# A nanobody against an Arthrobacter DUF6318 domain-containing protein

The starting design is a 119-residue nanobody that lies across a group of strands and their adjoining loops on the target, a DUF6318 domain-containing protein from Arthrobacter. All structures and changes in binding described here are predictions, and none has been measured.

Target sequence: MQSKEGLEAFARYWYDLINYGFETGDVDPIKAISGPECVVCDNFYRMVASGYKDEDWISGGALVVQGVSSEYVLTPEGRYQVLIQNAQEASEYYGPGVFYGTREGYPEPGVQIIEARYRADGWYAERVDTISG

Starting nanobody: EVQLVESGGGVVQPGGSLRLSCAASGSVSSNNIMAWYRQAPGKQRELVALILPRGGVMSADSVKGRFTISRVNAKDTVYLQMNSLRPEDTALYYCYMYQRADGSAYQYWGQGTLVTVSS

Backbone model:
Amino acid sequence: MQSKEGLEAFARYWYDLINYGFETGDVDPIKAISGPECVVCDNFYRMVASGYKDEDWISGGALVVQGVSSEYVLTPEGRYQVLIQNAQEASEYYGPGVFYGTREGYPEPGVQIIEARYRADGWYAERVDTISG
Amino acid sequence: EVQLVESGGGVVQPGGSLRLSCAASGSVSSNNIMAWYRQAPGKQRELVALILPRGGVMSADSVKGRFTISRVNAKDTVYLQMNSLRPEDTALYYCYMYQRADGSAYQYWGQGTLVTVSS
Repeated sequence: MQSKEGLEAFARYWYDLINYGFETGDVDPIKAISGPECVVCDNFYRMVASGYKDEDWISGGALVVQGVSSEYVLTPEGRYQVLIQNAQEASEYYGPGVFYGTREGYPEPGVQIIEARYRADGWYAERVDTISG
Repeated sequence: EVQLVESGGGVVQPGGSLRLSCAASGSVSSNNIMAWYRQAPGKQRELVALILPRGGVMSADSVKGRFTISRVNAKDTVYLQMNSLRPEDTALYYCYMYQRADGSAYQYWGQGTLVTVSS
């Protein structure tokens, strides 16, 4: 929905699609709703491609959304900002008969900002940045 | 260019209160996000609380119910009211700002103000 509640629900859904990518290796759903200004997306796409190369796979790595906040106000660029506080579980990298190693997650939550636009087919994440910490 | 100057740190006994202030100056936009971070010795810097331009807030679970972030936009100033202080709250507290200008994102940090909670 084109509302504050709809924007915040979209933000949670965006992380559901990130987690789907970690779980399955399929990043087409998240790509369909994310724009070229998504700075964090390129790193995510590379990690999933590497982890699911051939018969390899990733276990864990889930992003856990702990809070979502927006004011539902347009920026000068015509976008809505929504902030997400999340943490990330550790991930493990496998292949057939092989354990490659572990990447640490982020047990202490960080904050990301999505700049979204409502298009004819729904919300679209034009830009996603990490707010430093 | 934005500069952030914190004040209000000090030494206080457990259960006490302090109010931190951070004044922003320079090329401050009206749509900035301000926050307080803290770093204790030997630990990673962590978010304490964050405030959106119109007053929406997010805070760490460890401080919920005890710390309150607020802002006065006419003064470009953010505050952190810290109540029921514990020794674990001892840290260097940093003011932080994120803002968008001319298609870019900018992040600024203050120098920090020390809060010591000891009996």

Residues are numbered sequentially along each chain, without an antibody numbering scheme. The nanobody's Ile33 in CDR1 and Leu50, Leu52 and Met58 in CDR2 gather around the target's Leu83, while the backbone of CDR2 residues 54 to 56 hydrogen-bonds to the target's Glu71. In CDR3, Tyr96 and Tyr98 cover the target's Ile131 and Ile113, and Arg100 reaches its Glu115. Framework residues Tyr37 and Trp109 meet the target's Ser132.

Each variant is built on, and compared with, the parent, meaning the best design up to that point.

## Histidine in place of Gln107

Gln107, in CDR3, hydrogen-bonds to the backbone of the target's Ser132. With histidine here, predicted binding is reduced, and the starting design remains the parent.

The histidine bonds to the backbone of the target's Ile131 instead and rests against Gly133, while the binder's Tyr98 loses its hydrogen bond to the target's Asp129. In this setting, the new contacts apparently do not repay what is lost.

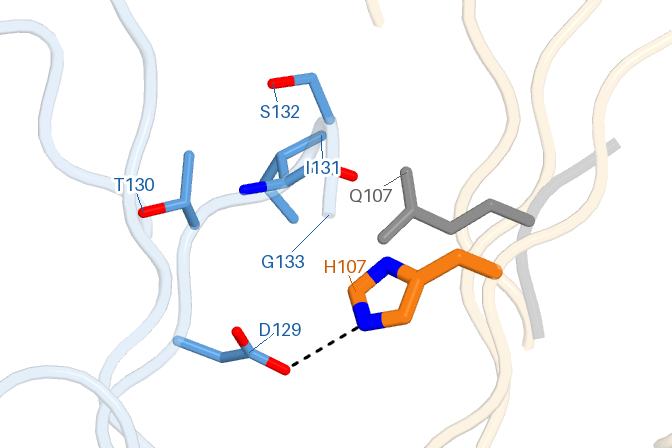
Histidine (orange) in place of Gln107 (gray), with the target's Asp129 through Gly133 in blue. Dashes in these pictures mark polar contacts in a single prediction; only those that persist from model to model count as bonds in the text.

## Leucine in place of Ile33

Ile33, in CDR1, leans on the target's Leu83. Changing it to leucine is predicted to be strongly deleterious, and the change is dropped.

The variant has no reliably modelled binding position, so there are no contacts to explain the result. Leucine matches isoleucine in size and differs in branching, which makes so large an effect hard to account for.

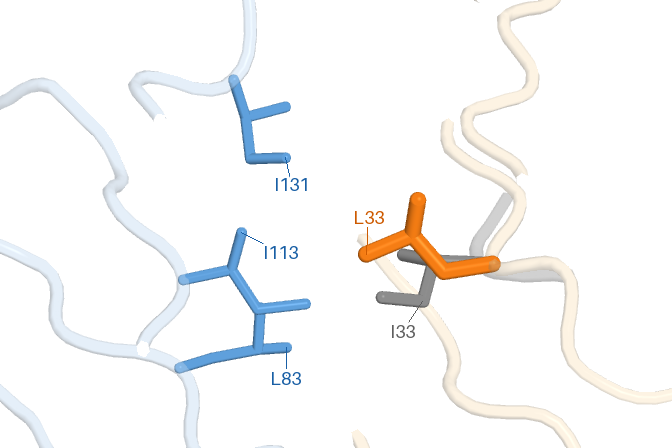
Leucine in place of Ile33, with the target's Leu83, Ile113 and Ile131.

## Threonine in place of Arg100, histidine in place of Gln107

Arg100 forms a salt bridge with the target's Glu115, but also lies against the target's Arg127 and near its Arg79. Gln107 has its bond to the Ser132 backbone. With threonine and histidine at these CDR3 positions, predicted affinity increases, and this variant becomes the parent.

Thr100 hydrogen-bonds to the target's Glu77, and His107 bonds to Asp129 while touching Gly133. The binder's Tyr98 switches its hydrogen bond from Asp129 to Glu115, and its Asn31 settles against the target's Thr75 and Pro76. Since histidine alone was unfavorable, the gain probably comes from the threonine or from the combination. Taking a positive charge away from the target's arginines may be worth more than the salt bridge.

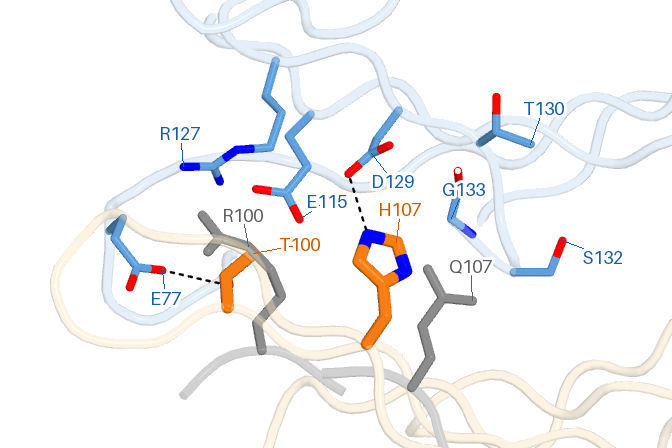
Threonine in place of Arg100 and histidine in place of Gln107, with target residues including Glu77, Glu115, Arg127 and Asp129.

## Aspartate in place of Gly103

Gly103, in CDR3, makes a backbone hydrogen bond to the target's Arg127. Aspartate here is predicted to be neutral, so the parent is kept.

The backbone bond survives. A carboxylate might seem suited to the nearby arginine, but no salt bridge appears in the model.

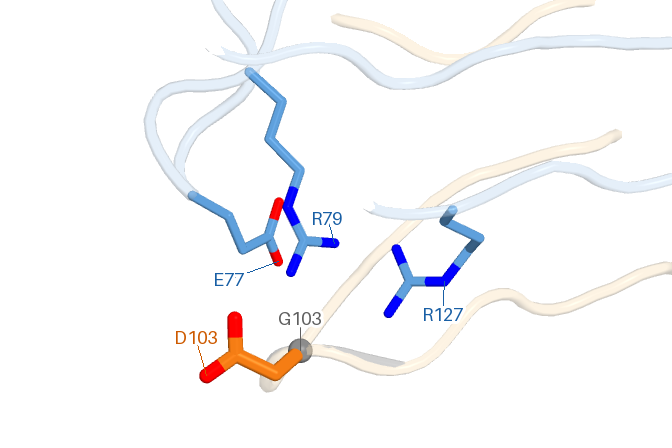
Aspartate in place of Gly103, with the target's Glu77, Arg79 and Arg127.

## Asparagine in place of Gly103

Asparagine puts an uncharged amide on the same residue, whose backbone bonds to the target's Arg127. Predicted binding is essentially unchanged, and glycine stays.

Again the backbone bond is the only contact. This position seems to work through its main chain, with room for a small polar side chain but no use for one.

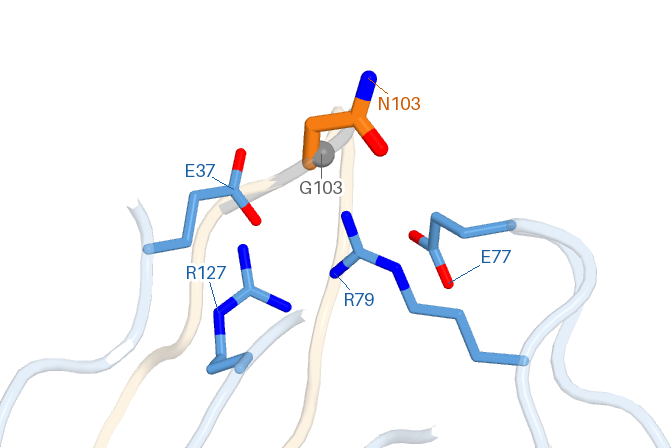
Asparagine in place of Gly103, with the target's Glu37, Glu77, Arg79 and Arg127.

## Asparagine in place of Tyr96

Tyr96, at the base of CDR3, lies against the target's Ile131 and Ser132. Asparagine in its place is expected to hurt badly and is not carried forward.

Asn96 keeps no consistent contact with the target. The binder's Thr100 also shifts its hydrogen bond from Glu77 to Glu115, and its Tyr98 loses the bond to Glu115. A short polar side chain probably leaves Ile131 without the nonpolar cover the ring supplied.

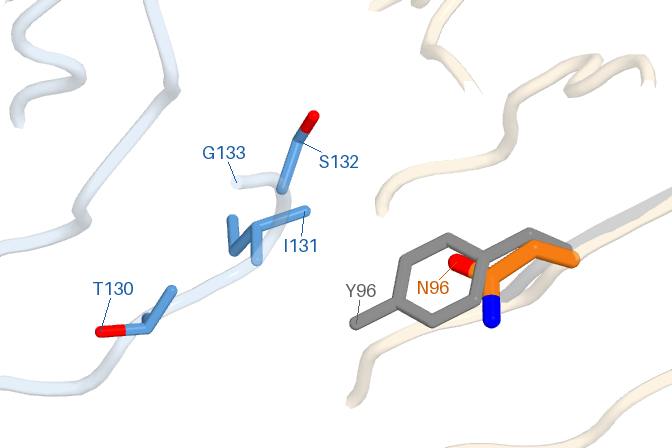
Asparagine in place of Tyr96, with the target's Thr130 through Gly133.

## Tryptophan in place of Leu50, histidine in place of Arg54

In CDR2, Leu50 touches the target's Leu83 and Val111, while Arg54 lies along Glu71 and Val73 and bonds to Glu71 through its backbone. With tryptophan and histidine substituted, predicted affinity is much lower, and neither change is kept.

Both new residues retain the old contacts, and His54 adds a hydrogen bond to Glu71, but the binder's Met58 comes away from Leu83. The indole may crowd the hydrophobic cluster, or the loss of a positive charge near Glu71 may matter. The variant cannot separate these possibilities.

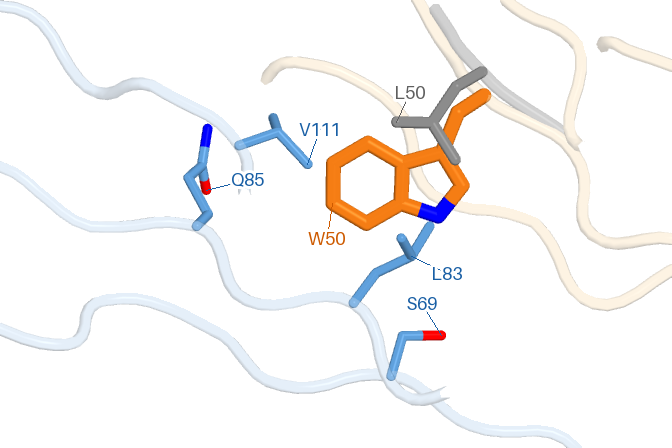
Tryptophan in place of Leu50, with the target's Ser69, Leu83, Gln85 and Val111.

## Leucine in place of Tyr98, glycine in place of Ala101

Tyr98 spans the target's Ile113, Asp129 and Ile131 and hydrogen-bonds to Glu115, whereas Ala101 only grazes Glu77. Changing them to leucine and glycine greatly reduces predicted binding, and the parent stands.

The complex cannot be modelled with confidence. Losing the broad aromatic ring is a plausible cause, though glycine could also loosen CDR3.

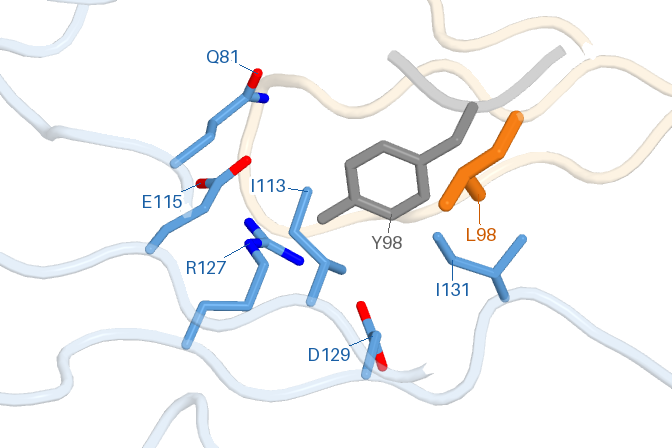
Leucine in place of Tyr98, with target residues including Ile113, Glu115, Asp129 and Ile131.

## Serine in place of Gly55

Gly55 contributes to the CDR2 backbone's hold on the target's Glu71. Serine leaves predicted affinity about where it was and is not adopted.

The backbone bond persists, and the binder's Gly103 picks up one to the target's Glu77. The serine hydroxyl finds no partner on the target, which probably explains the lack of effect.

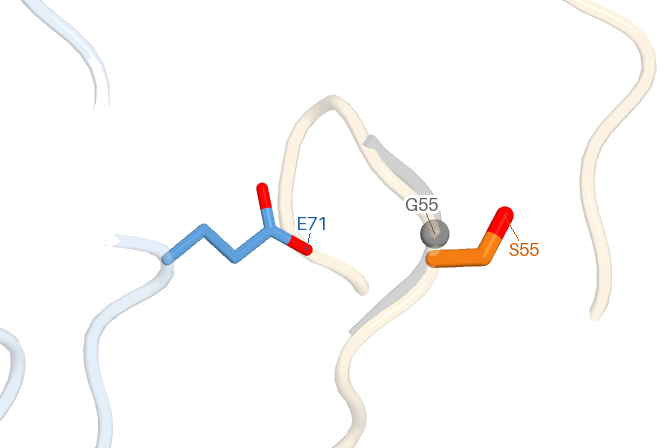
Serine in place of Gly55, with the target's Glu71.

## Serine in place of Gly56

Gly56 also bonds to the target's Glu71 through its backbone. With serine here, predicted binding is improved, and the variant becomes the parent.

Ser56 keeps the backbone bond, while its side chain nestles against Glu71 and adds a hydrogen bond. A hydroxyl is a good donor for a carboxylate, and this one seems well placed to reach it. The bond from the binder's Gly103 to Glu77 appears too, but it also accompanied the neutral change at 55, so the direct contact is the likelier reason.

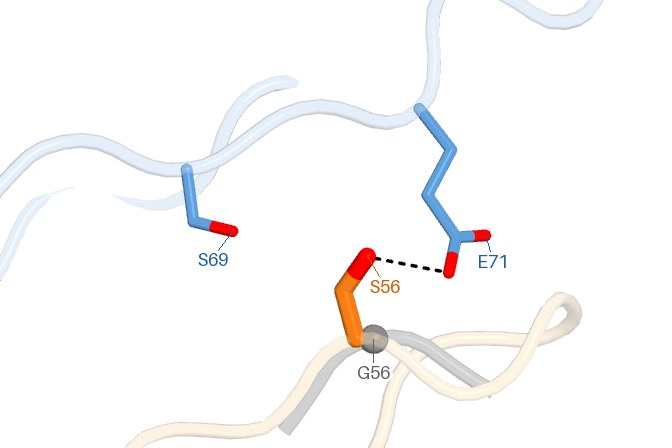
Serine in place of Gly56, with the target's Ser69 and Glu71.

## Leucine in place of Ile33, proline in place of Ser59

Ile33 rests on the target's Leu83, and Ser59, in CDR2, only brushes Gln85. Together, leucine and proline are predicted to be neutral, and the parent is retained.

Leu33 keeps the Leu83 contact, and Pro59 has no lasting contact of its own. The binder's Tyr98 gains a hydrogen bond to Asp129 as His107 loses one, Thr100 engages Glu115, and Met58 leaves Gln85. Leucine can evidently be accommodated at 33. Whether the proline or the changes already adopted account for the contrast with its earlier result is unclear.

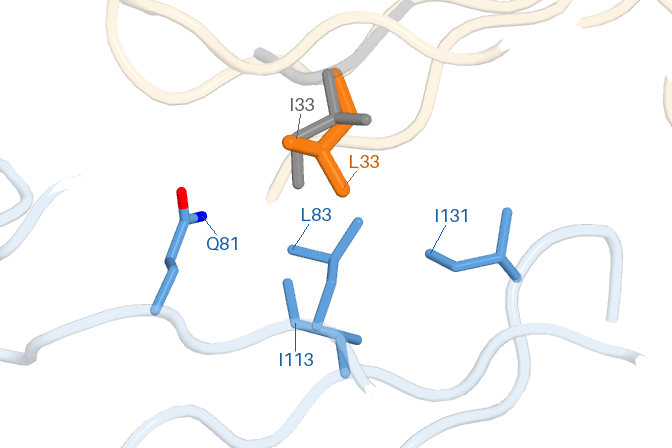
Leucine in place of Ile33, with the target's Gln81, Leu83, Ile113 and Ile131.

## Arginine in place of Tyr98

In this parent, Tyr98 lies over the target's Ile113, Asp129 and Ile131. With arginine here, predicted affinity decreases sharply, so tyrosine stays.

Arg98 still touches Ile113 and forms salt bridges with Glu115 and Asp129, but it gives up Ile131 and brings a positive charge near the target's Arg127. The binder's Ala105 loses contact with Arg127, and its Asn31 with Thr75 and Gln81. The salt bridges probably cannot make up for the lost packing and the added repulsion.

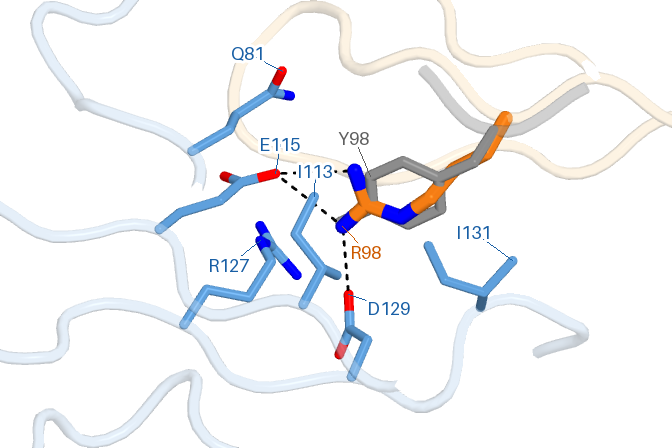
Arginine in place of Tyr98, with target residues including Ile113, Glu115, Arg127, Asp129 and Ile131.

## Leucine in place of Tyr96

Tyr96 contacts the target's Ile131 and Ser132 and, in this parent, hydrogen-bonds to the Ser132 backbone. Leucine is expected to help, and this variant takes over as parent.

Leu96 gives up the hydrogen bond but stays against both residues. The binder's Leu50 now reaches Ile131, His107 bonds to the Ile131 backbone, and Met58 touches Gly67. Taken with the asparagine result, this suggests that the position needs nonpolar bulk more than a hydroxyl, and that a compact side chain lets its neighbors close around Ile131.

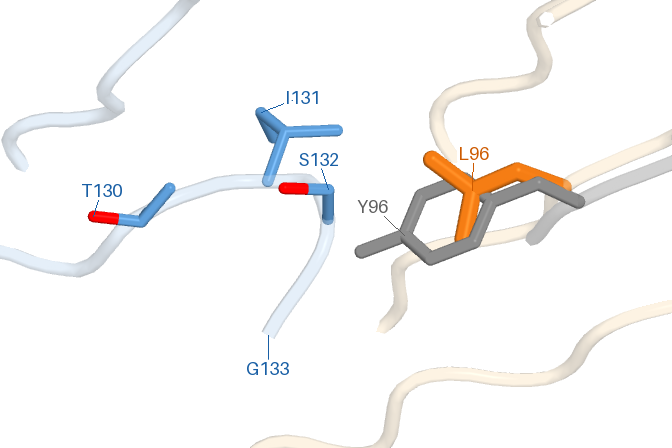
Leucine in place of Tyr96, with the target's Thr130 through Gly133.

## Methionine in place of Leu52

Leu52, in CDR2, sits against the target's Ser70, Glu71 and Leu83. Predicted binding is effectively unchanged with methionine, and leucine is kept.

Met52 holds on to Glu71 and Leu83 and exchanges Ser70 for Ser69. The binder's Met58 loses Gly67 and Ser69, while Thr100 gains a bond to Glu115. Either hydrophobic side chain seems able to fill this space.

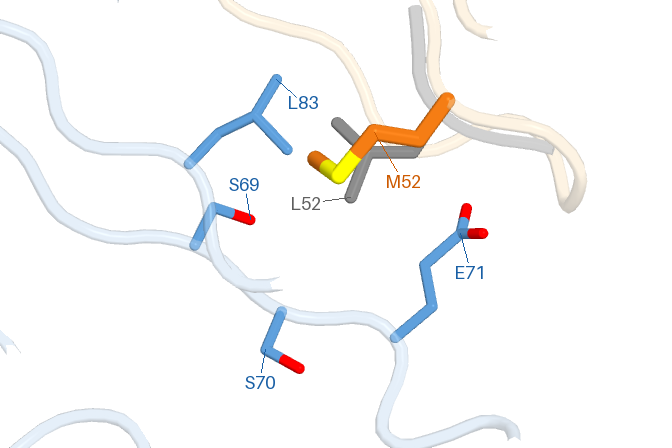
Methionine in place of Leu52, with the target's Ser69, Ser70, Glu71 and Leu83.

## Glycine in place of Tyr98, leucine in place of Thr100

Tyr98 covers the target's Ile113, Asp129 and Ile131, while Thr100 now makes only glancing contact with Glu77, Glu115 and Arg127. Glycine and leucine at these positions are predicted to be highly deleterious, and the parent stands.

No trustworthy binding position emerges. Removing the ring would leave the isoleucines uncovered, consistent with the other variants at 98, but a hydrophobic leucine among charged residues may share the blame.

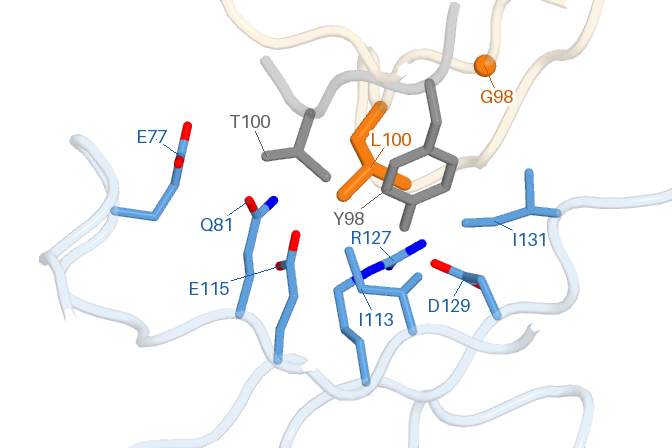
Glycine in place of Tyr98 and leucine in place of Thr100, with target residues including Glu77, Ile113, Glu115, Arg127 and Ile131.

## What this target wants from a binder

The best design carries serine in place of Gly56, leucine in place of Tyr96, threonine in place of Arg100 and histidine in place of Gln107. Its interface is modelled with confidence, and its predicted affinity is much higher than that of the starting design.

Final nanobody: EVQLVESGGGVVQPGGSLRLSCAASGSVSSNNIMAWYRQAPGKQRELVALILPRGSVMSADSVKGRFTISRVNAKDTVYLQMNSLRPEDTALYYCLMYQTADGSAYHYWGQGTLVTVSS

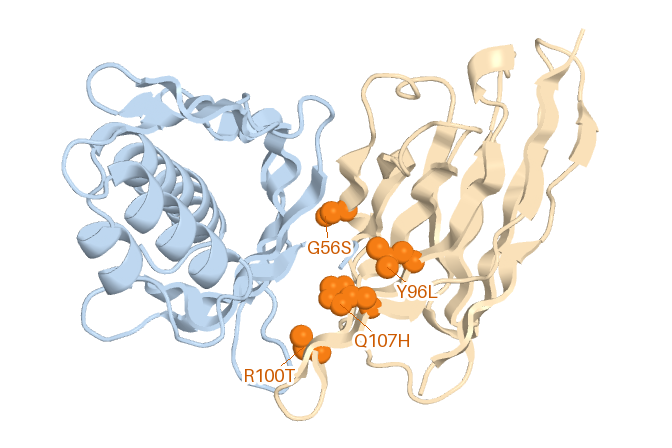
The final complex, with the target in pale blue, the binder in pale orange and the side chains that differ from the start as orange spheres.

The predictions favor close nonpolar cover for the target's Leu83, Val111, Ile113 and Ile131. The binder supplies it with medium-sized hydrophobic side chains at 50, 52 and 58, leucine at 96, and tyrosine at 98, a position where every variant tried is predicted to bind far more weakly.

Around that patch, they favor well-placed hydrogen bonds. The target's Glu71 is held by the CDR2 backbone and a serine at 56. Histidine at 107 engages the target's Asp129 and the backbone of Ile131 and Gly133, though it is favored only in the company of the small, uncharged threonine at 100. Binder positions 55 and 103 work through their backbones and gain nothing from the side chains tried.

The predictions argue against a short polar residue at 96, against giving up the ring at 98, and against combining tryptophan at 50 with histidine at 54. They also suggest keeping positive charge away from the target's Arg127, even when a neighboring carboxylate offers a salt bridge.